# Mutations in a minibinder against a bacterial DUF427 domain-containing protein

The starting design was a 77-residue minibinder that lay against its target, a bacterial DUF427 domain-containing protein, mainly through its first helix and first strand. Every structure and outcome described here was computed, and none was measured.

Target sequence: MYVRKIIVKSSDGTILAQGNIGKGVVHVEGNYYFDKSLVNFDLIKMMGNGQQYTCPIKRGTCDYYNLVNSNGETVTEEIGWVYEKVNNEMFKLVEHKMAFYSYGRGLDILTEE

Starting design: DSAAFFKRAAAAIKAFEAKVKKHADEVYLNIVSATDDQAIARIDAENGDVYTIKITPDPNGDGVIVEIIKSKKGSSQ

On the binder's first strand, I31 formed backbone hydrogen bonds with target H27 and E29 and packed against target V28, M90 and F91. Binder F6, A9 and A10 on the first helix and A39 on the second strand also surrounded target M90, with A34 resting on target F91. Binder Y28 touched target M1, I21 and G22, binder N30 met target H27, and binder E46 lay against target M1. Binder R42 sat near the like charge of target R4.

Each round mutated the parent sequence, meaning the best design up to that point, and was compared with it.

## 1. I31K

I31K greatly destabilized the predicted complex. In the parent sequence, binder I31 combined backbone pairing with side-chain packing against target V28, M90 and F91. With lysine there, no reliable binding arrangement emerged. Lysine can make the same backbone hydrogen bonds, so the likely problem was a charge placed among nonpolar groups. The mutation was discarded.

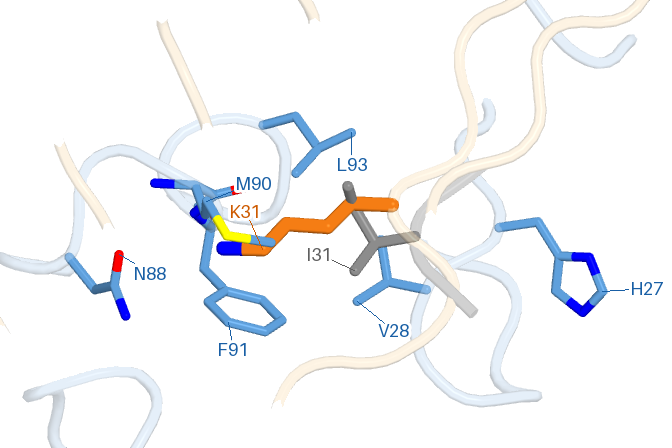
I31K, overlaid on the earlier design's pose near target V28, M90 and F91, with the old side chain in gray, the new one in orange and target residues in blue. Dashes in these pictures mark polar contacts in a single prediction; only those that persist from model to model count as bonds in the text.

## 2. E46L

E46L did not appreciably move predicted binding. The glutamate in this binder loop had packed against target M1, whereas leucine only grazed target Y2. Neither the acid nor its contact with M1 therefore appeared essential, and the hydrophobic replacement found little to pack against. The parent sequence was retained.

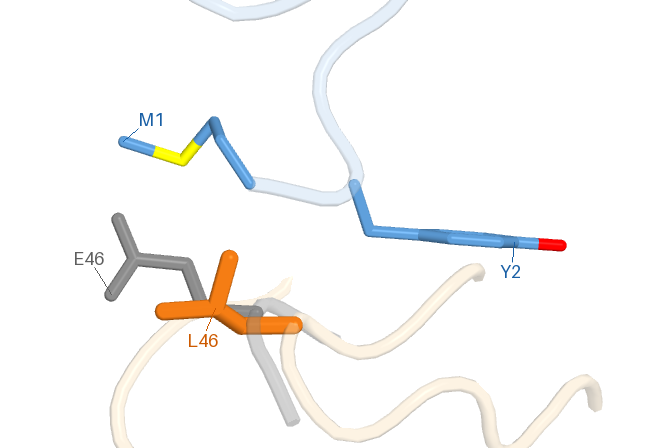
E46L beside target M1 and Y2.

## 3. A3D

With A3D present, the binder's predicted hold on the target tightened. Alanine, near the beginning of the first helix, had scarcely reached target R59. Aspartate formed a salt bridge with it, and neighboring binder S2 gained a hydrogen bond to the same arginine. Binder F6 and I31 lost their packing on target M90, but the favorable charge pairing apparently outweighed this. An acidic residue also generally suits the first turn of a helix. A3D was carried forward.

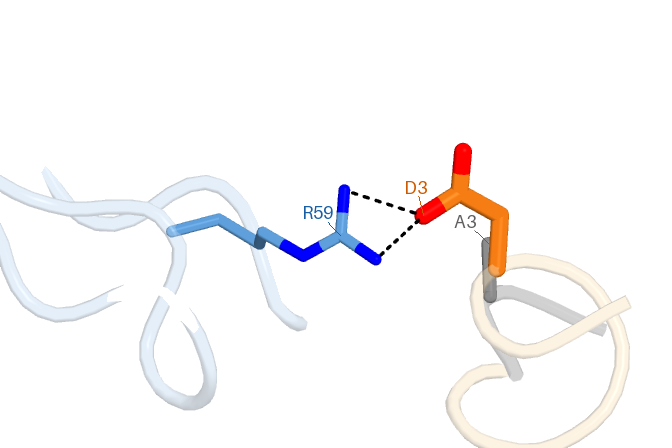
A3D beside target R59.

## 4. F6Y

F6Y was evaluated next and gave a looser predicted binder than the parent sequence. Binder F6 had packed on target I57 and N88, while tyrosine packed on N88 and M90. Binder I31 gained contacts with target M90 and L93, but the hydrogen bond from binder S2 to target R59 disappeared. The added hydroxyl may have shifted the helix unfavorably, although the mixed contact changes did not establish a cause. F6 was kept.

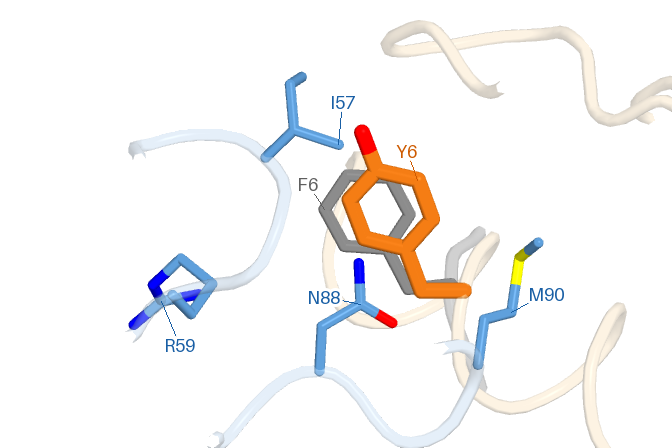
F6Y among target I57, R59, N88 and M90.

## 5. Y28H+E46K

Y28H+E46K strongly stabilized the modelled complex. Binder Y28 had packed on target I21 and G22. Histidine packed on target Y2, V3, I21 and H27, and hydrogen bonded to H27 and to the backbone of V3. Its smaller ring, whose nitrogens can donate or accept hydrogen bonds, plausibly suited this partly polar site.

Binder E46 had no persistent contact in the parent sequence, whereas lysine lay against target Y2. Along the binder's helix, F6 and I13 gained packing on target M90 and K7 on target E89, while binder I31 lost target F91. The histidine showed the richer contacts, but the benefit could not be divided between the mutations. Both joined A3D in the parent sequence.

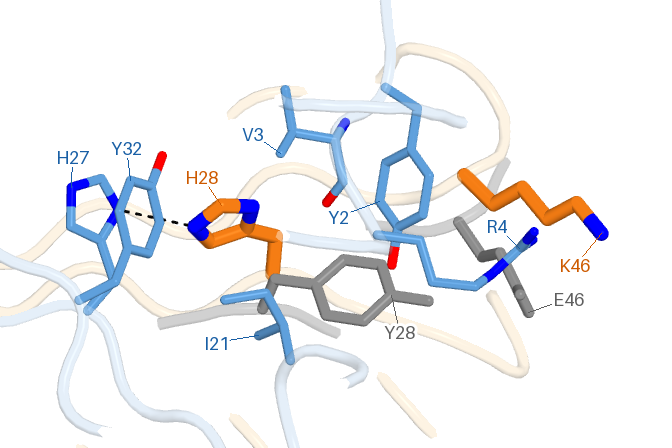
Y28H+E46K near target Y2, V3, I21 and H27, with the old binder overlaid on the new pose.

## 6. H28D+K46D

H28D+K46D severely impaired predicted binding. Aspartate at binder position 28 still touched target Y2 and I21, but lacked the histidine's packing and hydrogen bonds with target V3 and H27. Binder D46 only brushed target Y2, and binder A9 lost target M90. New contacts from binder E26 to target Y2 and from binder D44 to target M1 did not make up the difference. Loss of the histidine's interactions was a plausible cause, though not an isolated one. Neither mutation was kept.

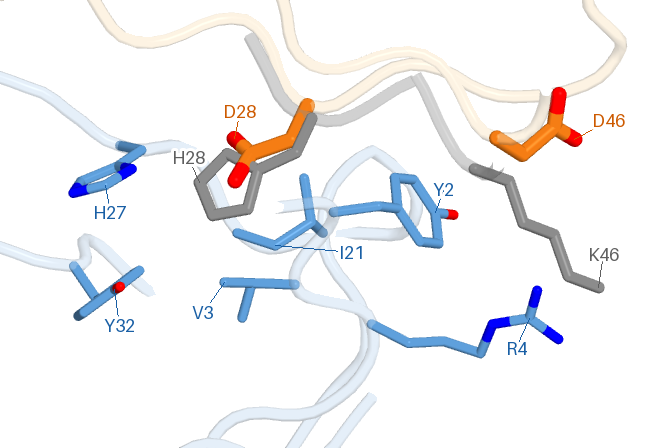
H28D+K46D near target Y2, V3, I21 and H27.

## 7. D3S+A34E

With D3S+A34E, the predicted hold loosened sharply, and the binder could not be placed with confidence. Serine removed the charge that had paired with target R59. Glutamate introduced a larger, charged side chain where binder A34 had packed on target M90 and F91, a nonpolar surface likely to accommodate it poorly. Either change could have contributed, and the parent sequence stood.

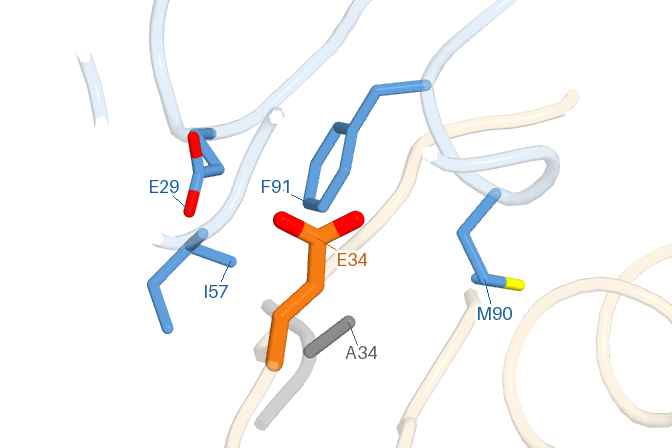
A34E near target E29, I57, M90 and F91, with the variant overlaid on the earlier design's pose.

## 8. E26F+D36E

The pair E26F+D36E, both in binder loops, produced a weaker predicted binder than the parent sequence. E26 had only skimmed target Y2 and R4, whereas phenylalanine packed on both and on target I21. D36 had marginal contact with target R59, and glutamate there had no lasting partner. The contacts did not explain the decline, which came despite the added packing. The pair was dropped.

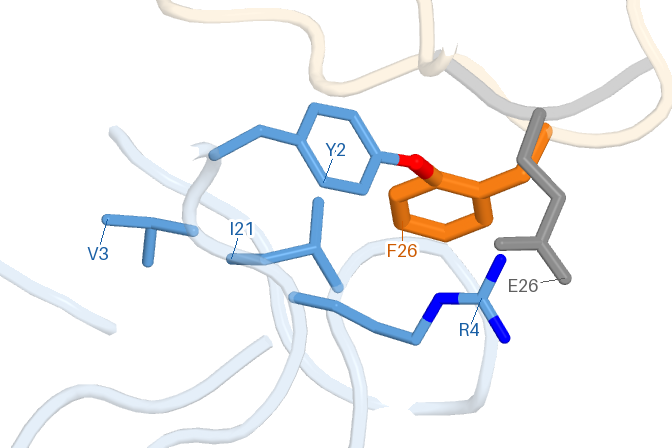
E26F beside target Y2, V3, R4 and I21.

## 9. F6L+K46D

F6L+K46D destabilized the predicted complex. Leucine made only glancing contact with target N88 and M90, where binder F6 had packed, and binder A9 and A39 also lost M90. Aspartate at binder position 46 still packed on target Y2, as lysine had. This suggested that leucine filled the space beside M90 less well than an aromatic ring, although the charge reversal at position 46 might also have mattered. The parent sequence was unchanged.

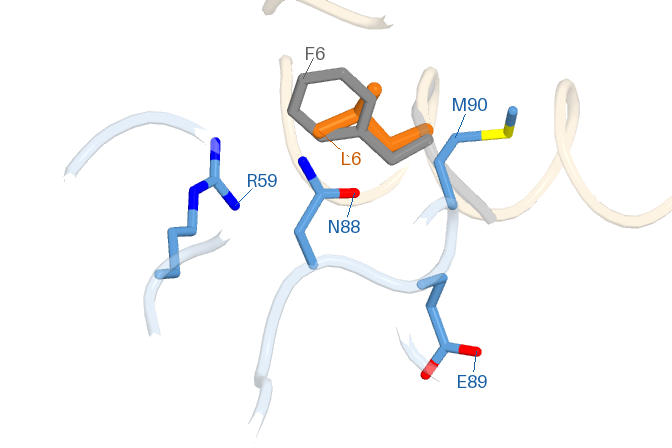
F6L beside target R59, N88, E89 and M90.

## 10. A9R+A10K

A9R+A10K greatly impaired predicted binding, leaving no dependable model of the complex. Both binder alanines had packed on target M90, their small side chains allowing the helix to approach closely. Long, positively charged replacements probably crowded that surface, though their separate effects were unresolved. Both alanines were retained.

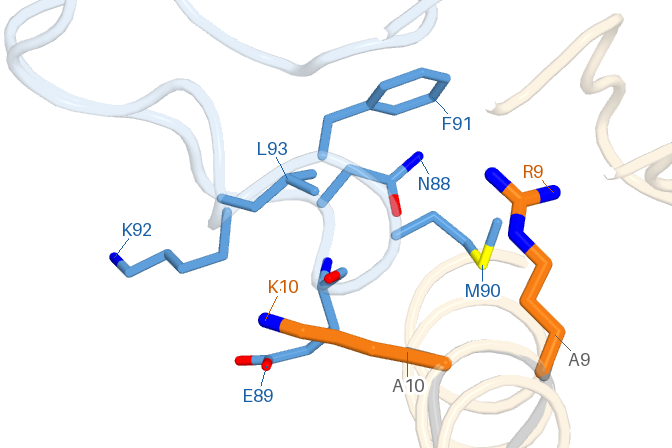
A9R+A10K near target E89, M90, F91 and L93, with the variant overlaid on the earlier design's pose.

## 11. V32K

With V32K in place, the modelled hold loosened greatly. Valine and lysine alike made minimal contact with target E29, and lysine formed no salt bridge with it. Farther along the same strand, binder H28 lost its packing on target V3 and H27 and its hydrogen bond to H27. The effect thus appeared indirect. Valine favors strand structure and may have helped keep this binder strand in position. The mutation was discarded.

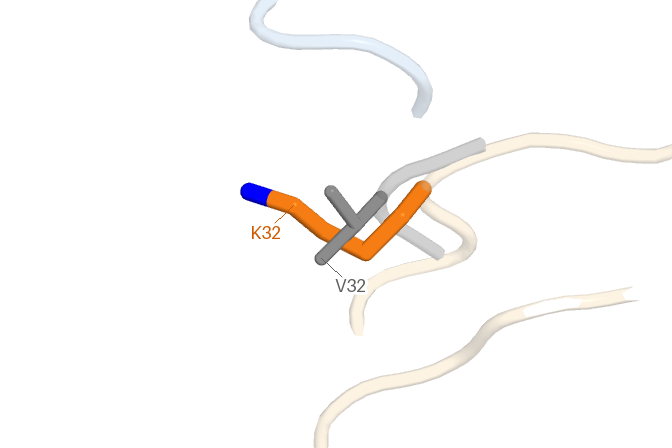
V32K, with no target residue close enough to be drawn.

## 12. F6N+H28Y

F6N+H28Y was evaluated and yielded a far looser predicted binder than the parent sequence. Asparagine at binder position 6 kept contact with target N88 but not M90. The restored tyrosine at position 28 touched target Y2 and I21 without reproducing the histidine's hydrogen bonds. Binder A9 lost target M90 and binder K46 lost target Y2, although binder I31 regained target F91. Because separate parts of the interface changed together, neither mutation could be blamed alone. Neither was carried forward.

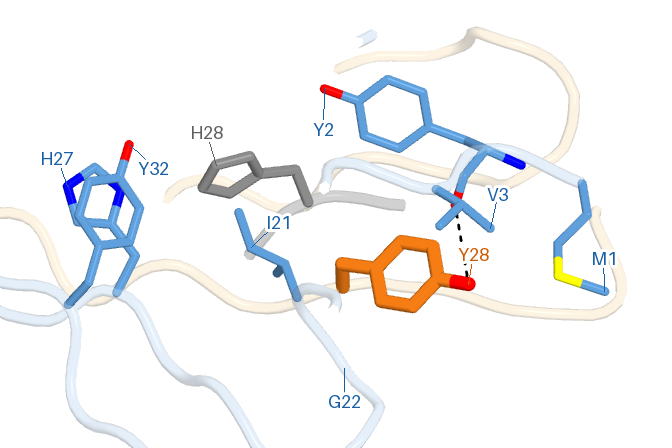
H28Y among target Y2, V3, I21 and H27.

## 13. F6R

F6R strongly destabilized the computed complex. Arginine packed on target N88 and M90, as phenylalanine had, but brought a positive charge close to target R59. Binder A9 again lost target M90. Repulsion probably added to a poorer fit at a position where even tyrosine had fared worse than phenylalanine. F6 was retained.

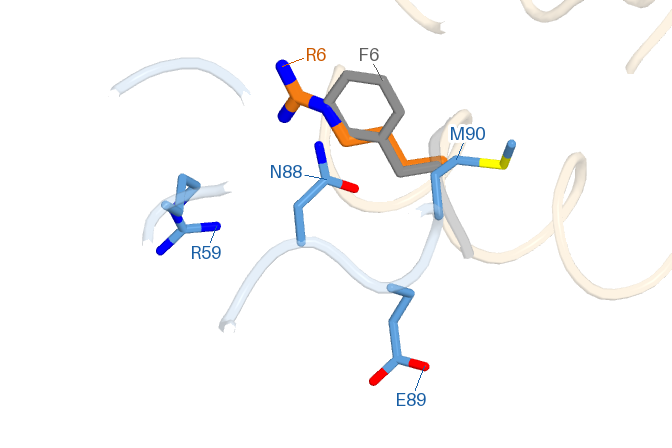
F6R beside target R59, N88, E89 and M90.

## 14. D3E

D3E left predicted binding essentially where it was. Binder D3 had formed a salt bridge with target R59, whereas the longer glutamate made only slight contact. That particular bridge was therefore apparently dispensable. The earlier benefit of A3D may have come more generally from negative charge near R59 or at the start of the helix. With no clear gain, D3 stayed.

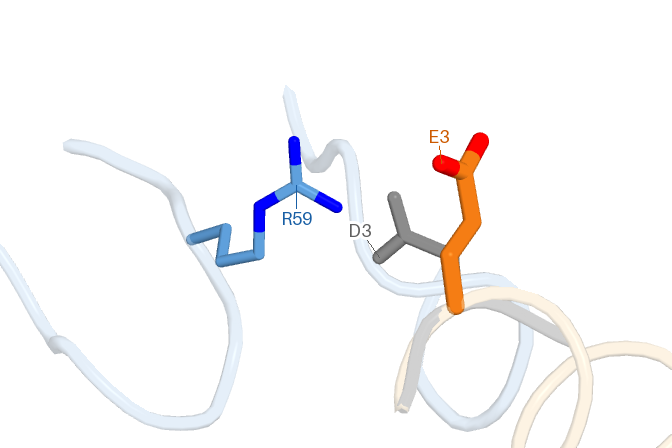
D3E beside target R59.

## 15. K7Y+A39G

When K7Y+A39G was present, the predicted hold loosened drastically, and no trustworthy bound pose was found. Binder K7 had packed on target E89, and tyrosine replaced its flexible, complementary charge with a bulky neutral ring. Glycine removed the methyl group with which binder A39 had touched target M90, and may also have weakened the second strand. These possibilities could not be separated, and both mutations were dropped.

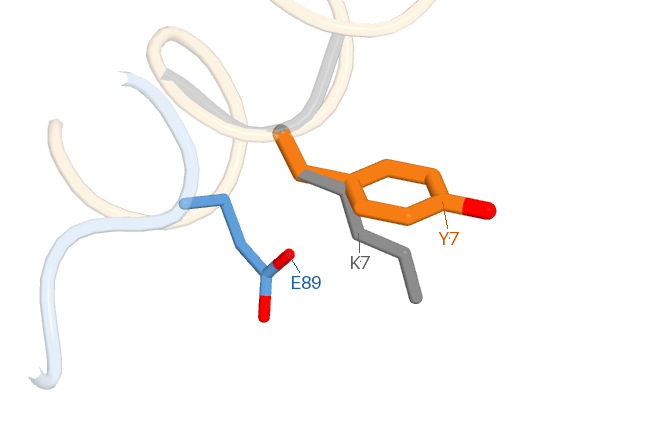
K7Y beside target E89, with the variant overlaid on the earlier design's pose.

## 16. D3A+N30L

D3A+N30L gave a much weaker predicted binder than the parent sequence. Alanine at binder position 3 gave up the salt bridge with target R59. Leucine at position 30 packed on target H27, as asparagine had, but nearby binder H28 lost its packing on target V3 and H27 and its hydrogen bond to H27. Binder H28 instead hydrogen bonded to target Y2, while binder E26 gained packing on Y2 and binder I31 on target F91. Removing the acid and disturbing the histidine could each have contributed. The parent sequence was retained.

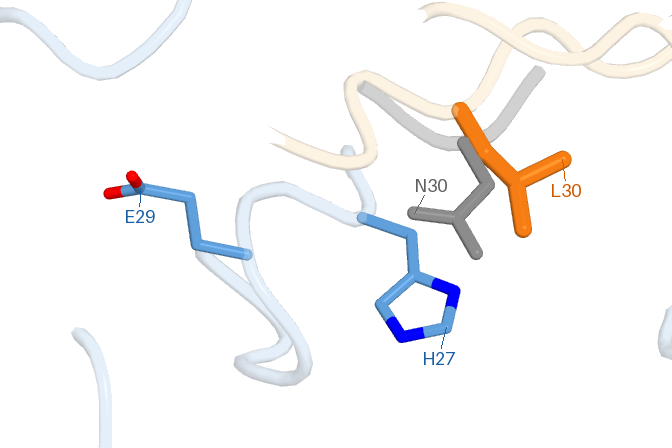
N30L beside target H27 and E29.

## The final design

The best design overall was A3D+Y28H+E46K, from round 5. It was predicted to bind far better than the starting design, with a confidently modelled interface.

Final sequence: DSDAFFKRAAAAIKAFEAKVKKHADEVHLNIVSATDDQAIARIDAKNGDVYTIKITPDPNGDGVIVEIIKSKKGSSQ

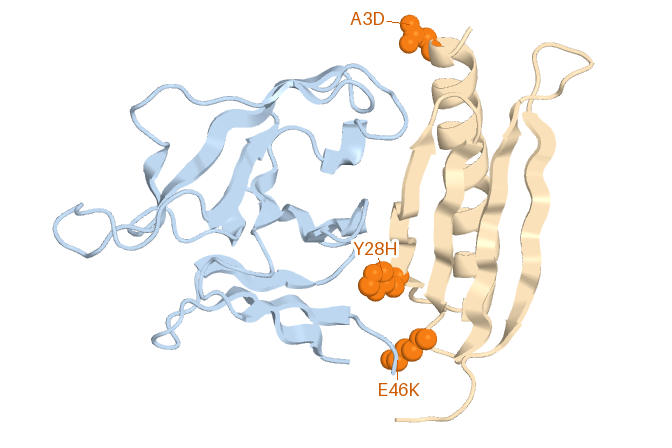
The whole final complex, with the target in pale blue, the binder in pale orange and the side chains that differ from the start as orange spheres.

## What the predictions favor

The predictions favored a binder that paired its first strand with target H27 and E29 and enclosed target M90 in nonpolar side chains. Binder I31 supplied the backbone pairing and packed on target V28, with V32 apparently supporting the strand. Around M90, the preferred arrangement was phenylalanine at binder position 6, isoleucine at 13 and small alanines at 9, 10, 34 and 39, although the alanines were changed only in pairs of mutations and I13 was never varied.

At the target's N-terminal end, the favored combination was binder H28, hydrogen bonded to target H27 and the V3 backbone, with binder K46 against target Y2. Near target R59, an acid at binder position 3 was preferred, with aspartate and glutamate performing similarly.

The predictions argued against lysine at binder positions 31 and 32, and against tyrosine or arginine at position 6. More tentatively, they disfavored large charged side chains facing target M90 and F91, and changes that disrupted the hydrogen bonds of binder H28.